# Designing a minibinder for a DUF1844 protein

The target is the DUF1844 domain-containing protein from Candidatus Kryptonia.

Target sequence: MKDMSLFEQLVFILYTQGWEQLGKIPNPISGKIEKKLDEAKFTIELLDMLKEKTKGNLTENEMRFLEYSISQLKINYFFEVENERKQKNETTQKNES

Starting binder sequence: SEEEEAREKFSKLLIKVARKAMKALIKEMLKEGLMDEEEAEEMFKRIDETDELREVMEMYMDLIQLAQKRKAEAQ

Every structure here is modelled, and every gain, loss or tie is a computational estimate rather than a measurement.

## 1. Positions 17 and 57

Q: Binder V17, in helix 1, grazes target P28, while M57, in helix 3, packs against target M4, F12 and F65. What follows from V to M at position 17 and M to F at position 57?

A: Computed binding goes down. M17 finds no steady partner, F57 keeps methionine's contacts, and binder Q65 loses its hydrogen bond to target Y15. A rigid ring may shift helix 3, though either substitution could be responsible.

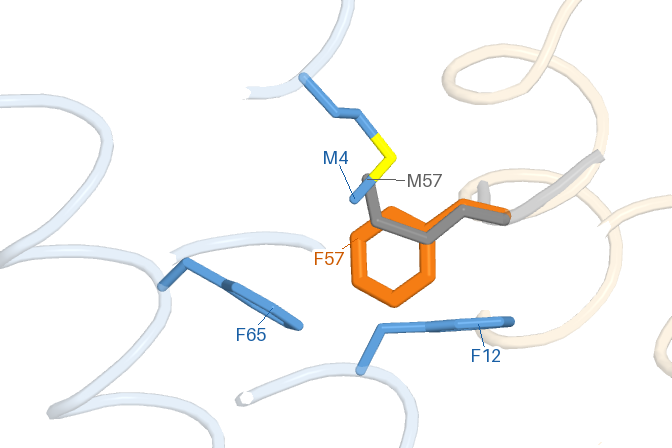
M to F at position 57 beside target M4, F12 and F65, with the old side chain gray, the new one orange and target residues blue. Each close-up shows one of several predicted models, with close polar atoms joined by dashes; some don't hold up in repeat predictions, and the text doesn't count them.

## 2. Positions 20, 54 and 65

Q: Binder K20 brushes target P28. R54 hydrogen-bonds to the target's D3 backbone, touches M4 and forms a salt bridge with E8, while Q65 hydrogen-bonds to target Y15 and Q72. How does a mutant fare with K to Y at position 20, R to G at position 54 and Q to F at position 65?

A: It ranks far lower, with no reliable binding pose. Neither glycine nor phenylalanine can supply the lost side-chain hydrogen bonds, and glycine tends to destabilize helices, but the causes cannot be separated.

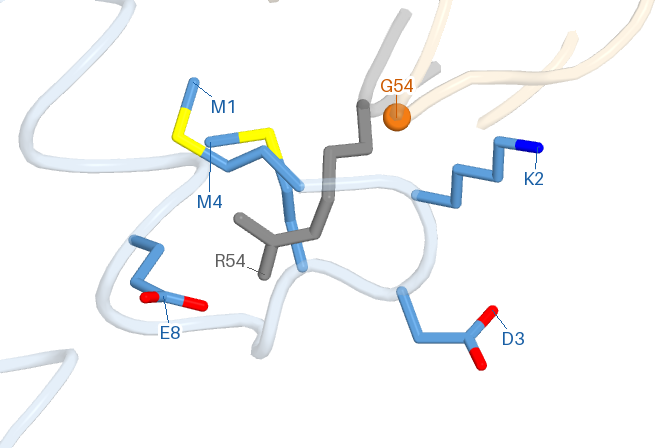
R to G at position 54, with target M1, K2, D3, M4 and E8.

## 3. Positions 53 and 61

Q: In binder helix 3, L53 rests on target M4 and Q9, and M61 on target Y15, F65 and Y68. What about L to F at position 53 with M to H at position 61?

A: Predicted affinity decreases sharply, and the model cannot place the binder with confidence. Both rings may fit poorly where flexible, nonpolar chains sat.

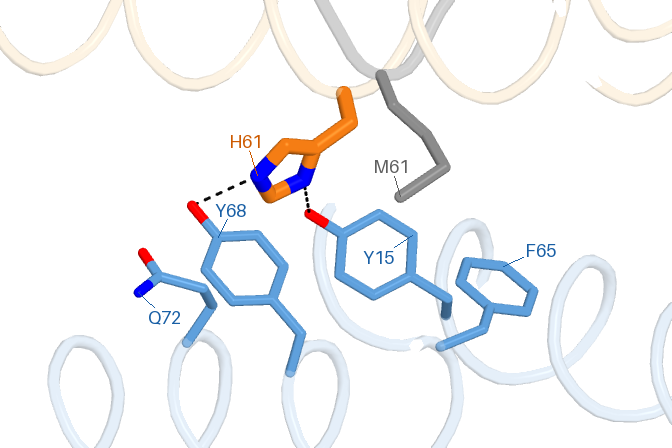
M to H at position 61, with target Y15, F65, Y68 and Q72.

## 4. Positions 14 and 25

Q: Binder L14 touches Q9 and I13 on a target helix, and L25 touches I25 and P26 in a target loop. What comes of L to V at position 14 and L to F at position 25?

A: This mutant is a much poorer predicted binder. V14 meets target F12 and I13, F25 keeps leucine's partners, and binder F10 and S11 pick up target Q9. However, binder A24, I64 and Q68 lose contacts with target P26, I25 and K24, respectively, so the ring may be pushing that loop away.

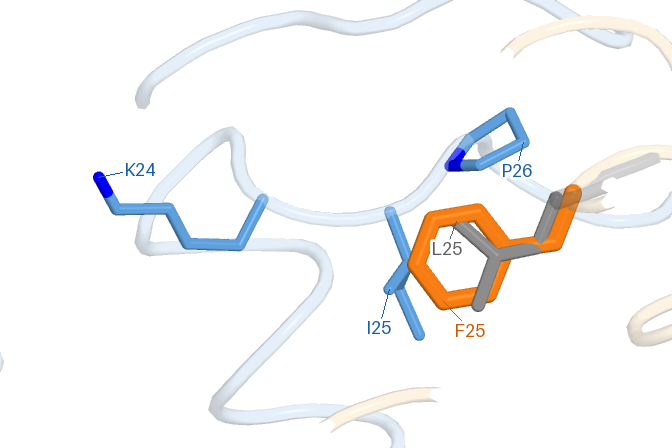
L to F at position 25, with target K24, I25 and P26.

## 5. Position 61

Q: Binder M61 lies against the target's aromatic Y15, F65 and Y68. What does M to Y at position 61 do by itself?

A: It is predicted to weaken binding greatly. Y61 keeps those partners, adds target F12 and hydrogen-bonds to target S69. The contacts do not explain the loss; perhaps the site suits methionine's flexible shape better.

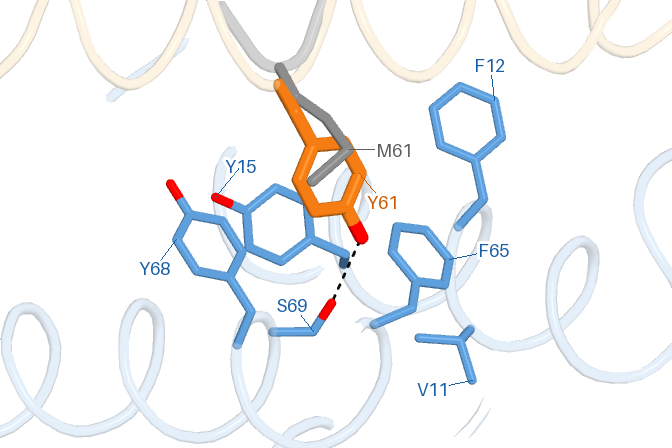
M to Y at position 61, with target V11, F12, Y15, F65, Y68 and S69.

## 6. Position 14

Q: Binder L14 contacts target Q9 and I13. What happens with L to V at position 14 alone?

A: Computed binding is essentially unchanged, and the baseline stays. V14 switches to target F12, while binder F10 reaches target Q9 and binder M61 reaches F12, possibly compensating. This suggests that mutant 4 suffered from F25, alone or in combination.

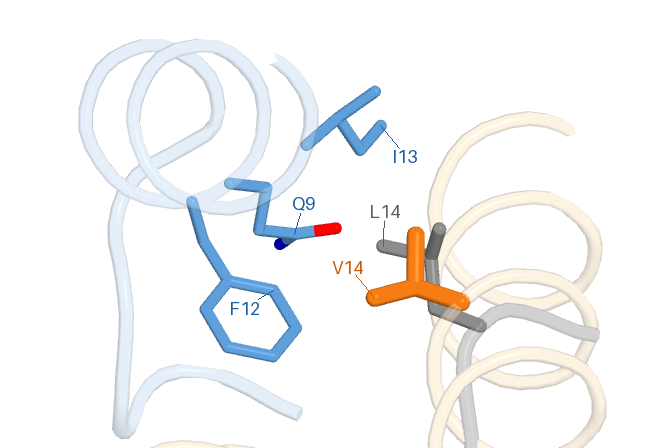
L to V at position 14, with target Q9, F12 and I13.

## 7. Position 57

Q: Binder M57 sits among target M4, F12 and F65. How does M to Y at position 57 compare?

A: Computed binding drops steeply. Y57 misses target M4. Although binder F10 gains target Q9, M61 loses target F65 and Q65 loses its hydrogen bond to target Y15. That bond also vanished in mutant 1, suggesting that a ring here displaces helix 3.

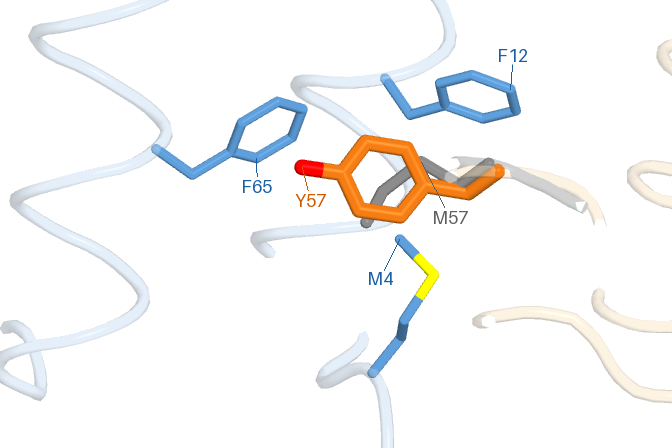
M to Y at position 57, with target M4, F12 and F65.

## 8. Positions 11, 14 and 53

Q: Binder S11 has no steady partner, L14 touches target Q9 and I13, and L53 touches target M4 and Q9. What results from S to K at position 11, L to D at position 14 and L to F at position 53?

A: The mutant ranks far below the baseline. K11 forms a salt bridge with target D3 and F53 keeps leucine's contacts, but D14 only skims target Q9. Putting charge on a hydrophobic face is a plausible cost, though F53 also appeared in mutant 3.

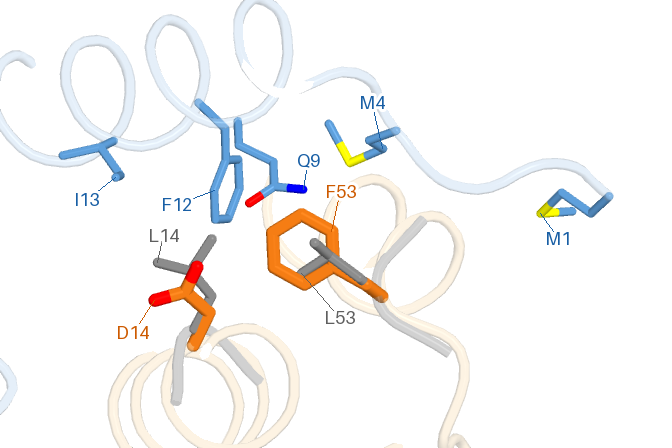
L to F at position 53 and L to D at position 14, with target M1, M4, Q9, F12 and I13.

## 9. Positions 21, 54 and 68

Q: Binder A21 rests on target P28, R54 engages target D3, M4 and E8, and Q68 lies against target W19 and K24. What is the effect of A to K at position 21, R to L at position 54 and Q to R at position 68?

A: Predicted affinity falls a long way, and no dependable pose emerges. Lysine may crowd the proline, leucine cannot form a salt bridge, and arginine brings positive charge near target K24. Any of these could contribute.

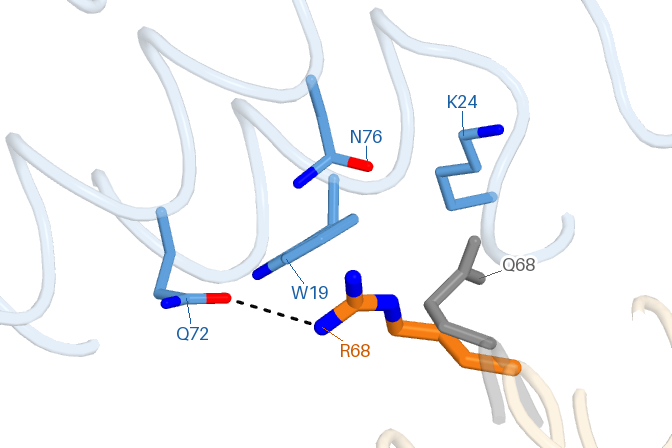
Q to R at position 68, with target W19, K24, Q72 and N76.

## 10. Position 61

Q: Binder M61 reaches target Y15, F65 and Y68. Where does M to A at position 61 leave the design?

A: It becomes a far poorer predicted binder. A61 only grazes target Y15 and Y68, and binder Q65 loses its hydrogen bond to Y15. Alanine probably leaves a gap; together with the tyrosine result, this implies that both size and shape matter.

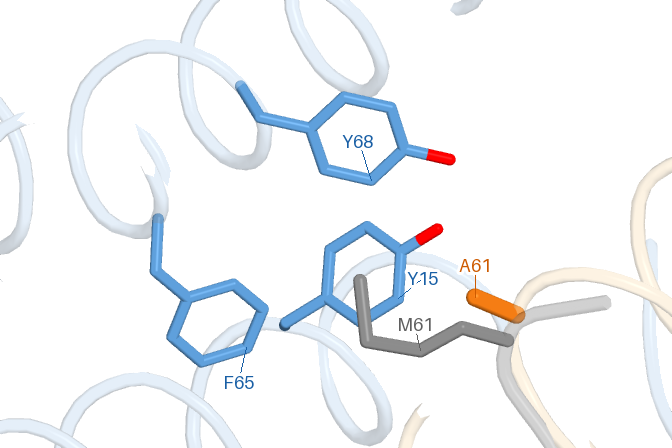
M to A at position 61, with target Y15, F65 and Y68.

## 11. Position 24

Q: Binder A24, in helix 1, touches P26 in the target loop. What does A to V at position 24 bring?

A: Predicted affinity increases, and this mutant becomes the baseline. V24 touches both target P26 and P28, its branched, nonpolar side chain apparently suiting the proline rings. Binder M61 also gains target F12, and Q68 hydrogen-bonds to the target's K24 backbone.

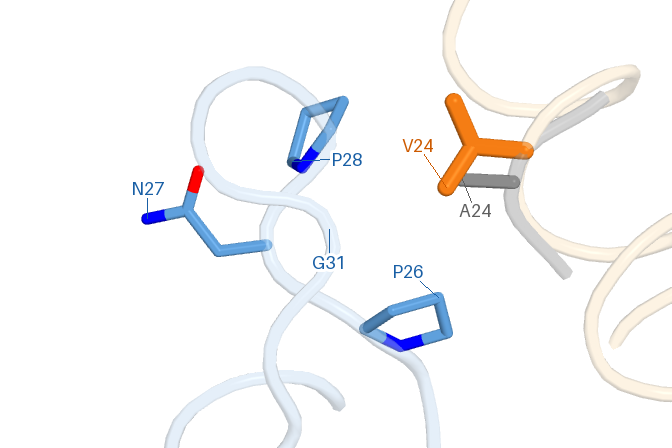
A to V at position 24, with target P26, N27, P28 and G31.

## 12. Positions 14 and 54

Q: Binder L14 meets target Q9 and I13, while R54 touches target M4 and pairs with E8. How do L to A at position 14 and R to K at position 54 fare?

A: Together they are predicted to weaken binding severely. A14 has no steady contact, K54 keeps M4 but loses the salt bridge, and binder A18 leaves target F12. Both lost packing and lost charge pairing probably matter.

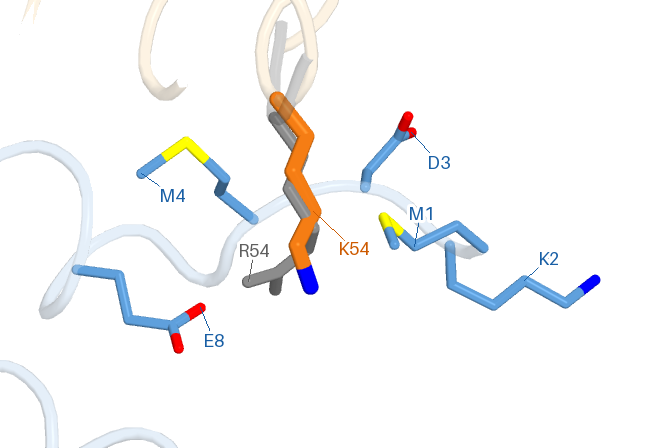
R to K at position 54, with target M1, K2, D3, M4 and E8.

## 13. Positions 10 and 60

Q: Binder F10 lightly touches target Q9 and I13, and Y60 packs against target F12, T16 and I25. What follows from F to Y at position 10 and Y to F at position 60?

A: Computed binding goes far down, leaving no trustworthy pose. One hydroxyl is added and another removed, but the known contacts do not reveal which matters.

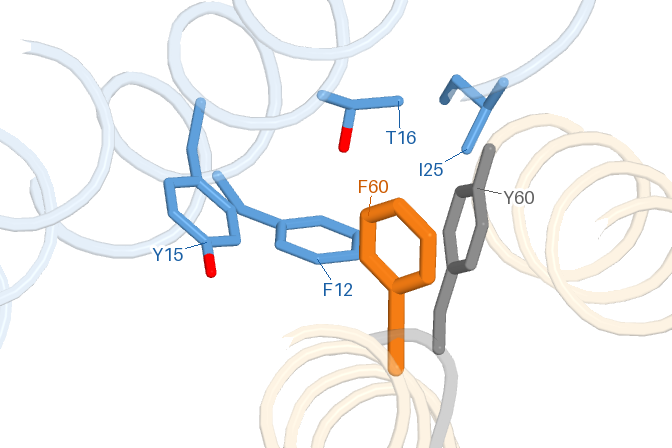
Y to F at position 60, with target F12, Y15, T16 and I25.

## 14. Positions 18 and 28

Q: In binder helix 1, A18 touches target F12 and E28 touches target I33. What about A to T at position 18 with E to Y at position 28?

A: The mutant ranks higher, and both substitutions carry forward. T18 stays on F12, while Y28 covers target P26 as well as I33. An aromatic ring plausibly suits these nonpolar loop residues better than glutamate, although threonine may also help.

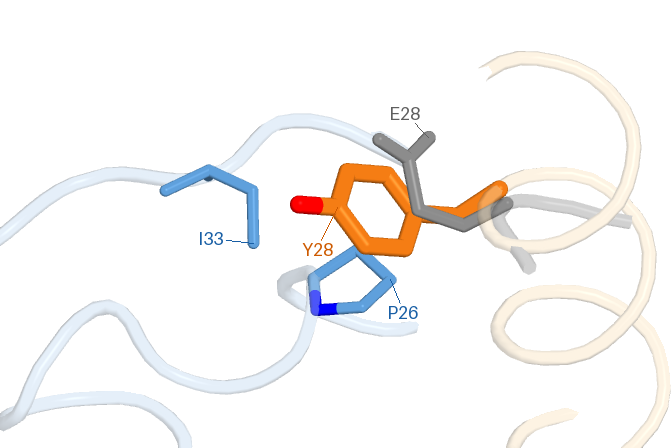
E to Y at position 28, with target P26 and I33.

## 15. Positions 7, 53 and 57

Q: Binder R7 lies on target L6, L53 on target M4 and Q9, and M57 on target M4, F12 and F65. What comes of R to K at position 7, L to I at position 53 and M to A at position 57?

A: The combination is predicted to strengthen binding and becomes the new baseline. K7 and I53 keep the old partners, A57 retains M4 and F12 but not F65, and binder S11 hydrogen-bonds to target Q9. A small residue at 57 may let the helix settle where rings did not, though no substitution can be credited individually.

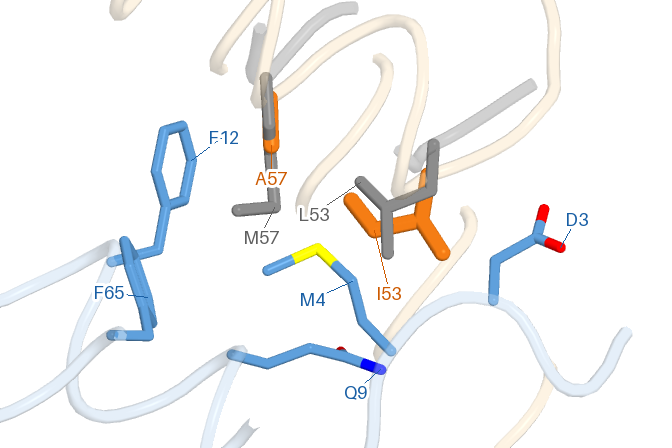
L to I at position 53 and M to A at position 57, with target D3, M4, Q9, F12 and F65.

## 16. Positions 13, 50 and 71

Q: Binder L13 and the loop residue T50 have no steady target contacts, while K71 hydrogen-bonds to the target's K24 backbone. What happens with L to A at position 13, T to A at position 50 and K to L at position 71?

A: Predicted affinity holds about level, so the baseline remains. Neither alanine engages the target, and L71 merely brushes K24. The lost hydrogen bond may be worth little at this edge of the interface.

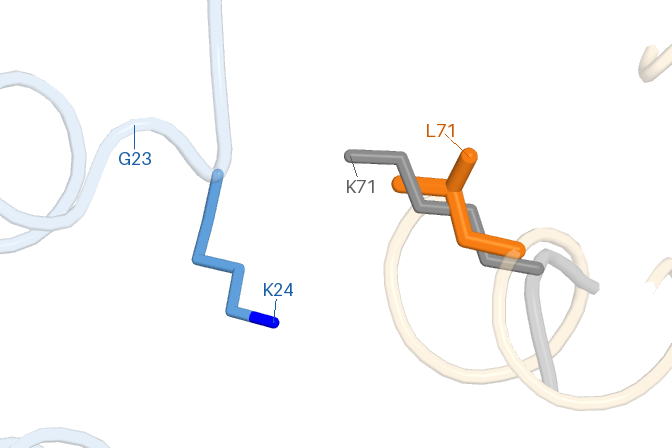
K to L at position 71, with target G23 and K24.

## 17. Position 61

Q: Binder M61 now contacts target F12, Y15, F65 and Y68. With A57 nearby, how does M to Y at position 61 fare?

A: It again ranks much lower. Y61 keeps the same partners, so contacts alone offer no explanation. Shrinking residue 57 apparently has not made this site suitable for tyrosine.

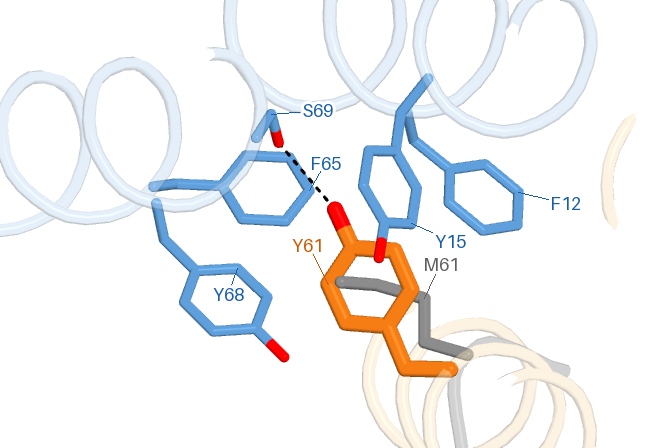
M to Y at position 61, with target F12, Y15, F65, Y68 and S69.

## 18. Positions 7 and 65

Q: Binder K7 touches target L6, and Q65 hydrogen-bonds to target Y15. What results from K to M at position 7 and Q to N at position 65?

A: Computed binding barely moves, and the baseline is kept. M7 stays on L6, joined by binder F10, while N65 hydrogen-bonds to target Y68 instead. Trading one tyrosine partner for another may be roughly even.

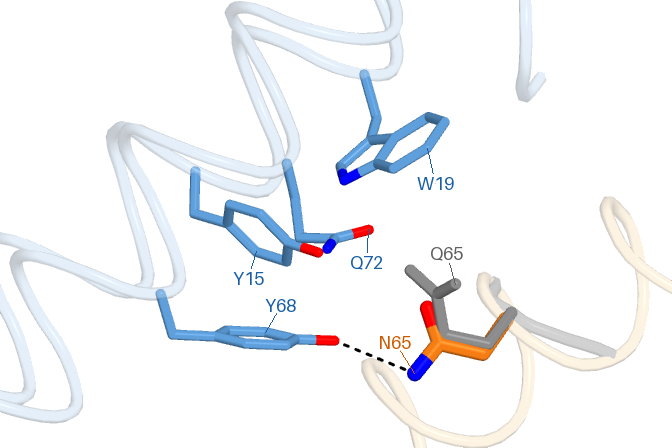
Q to N at position 65, with target Y15, W19, Y68 and Q72.

## 19. Position 21

Q: Binder A21 sits against target P28. What does A to I at position 21 do?

A: Predicted affinity decreases greatly. I21 still touches P28 and binder L25 gains target P26, but V24 loses P28 and R54 loses its hydrogen bond to the target's D3 backbone. Extra bulk probably wedges the surfaces apart, as lysine may have in mutant 9.

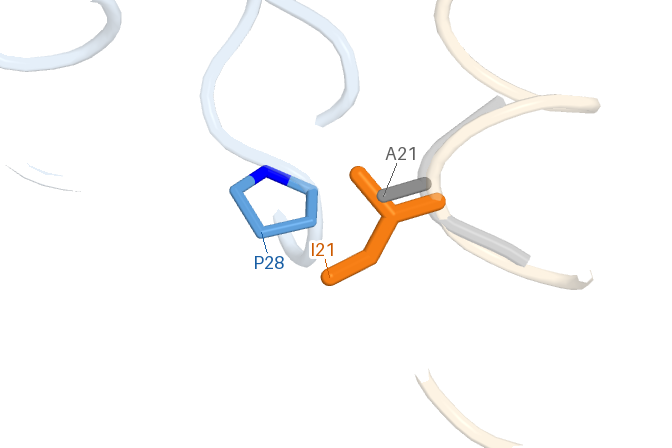
A to I at position 21, with target P28.

## What this target wants

The best design is mutant 15, a far better predicted binder than the start, with a confidently modelled interface. It carries the substitutions K7, T18, V24, Y28, I53 and A57.

Final binder sequence: SEEEEAKEKFSKLLIKVTRKAMKVLIKYMLKEGLMDEEEAEEMFKRIDETDEIREVAEMYMDLIQLAQKRKAEAQ

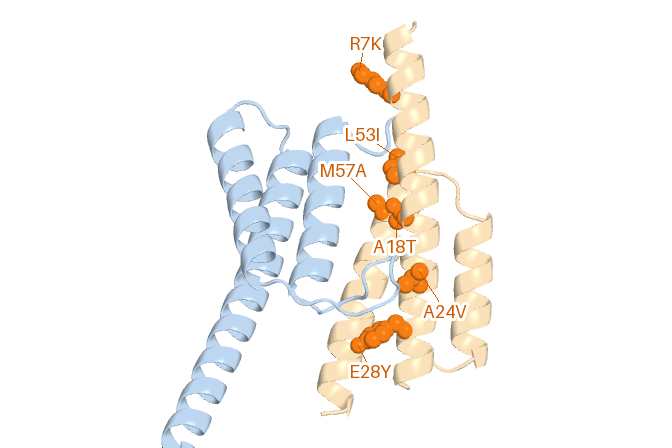
The final complex, with the target pale blue, the binder pale orange and side chains that differ from the start as orange spheres.

The predictions favor a closely fitted, largely nonpolar face. Binder L14, T18, A57, Y60 and M61 surround target F12, with I53 on target M4 and Q9, and I64 and Q68 on target W19. Position 61 does best with flexible methionine, and position 14 accepts leucine or valine. Against the target's proline-containing loop, the favored binder arrangement is small A21, branched V24, aliphatic L25 and aromatic Y28.

At the edges, the predictions favor keeping binder R54 near target D3 and E8, and an amide at 65 for a target tyrosine. Binder F10 and Y60 are also best retained, though evidence for all of these comes from combined substitutions. Positions 7 and 71 appear more tolerant.

The predictions disfavor tyrosine or alanine at binder position 61, rings at 57 and bulk at 21. Less certainly, they disfavor phenylalanine at 25 or 53 and aspartate or alanine at 14. Added contacts alone do not ensure better predicted binding: each side chain must also leave its neighbors well seated.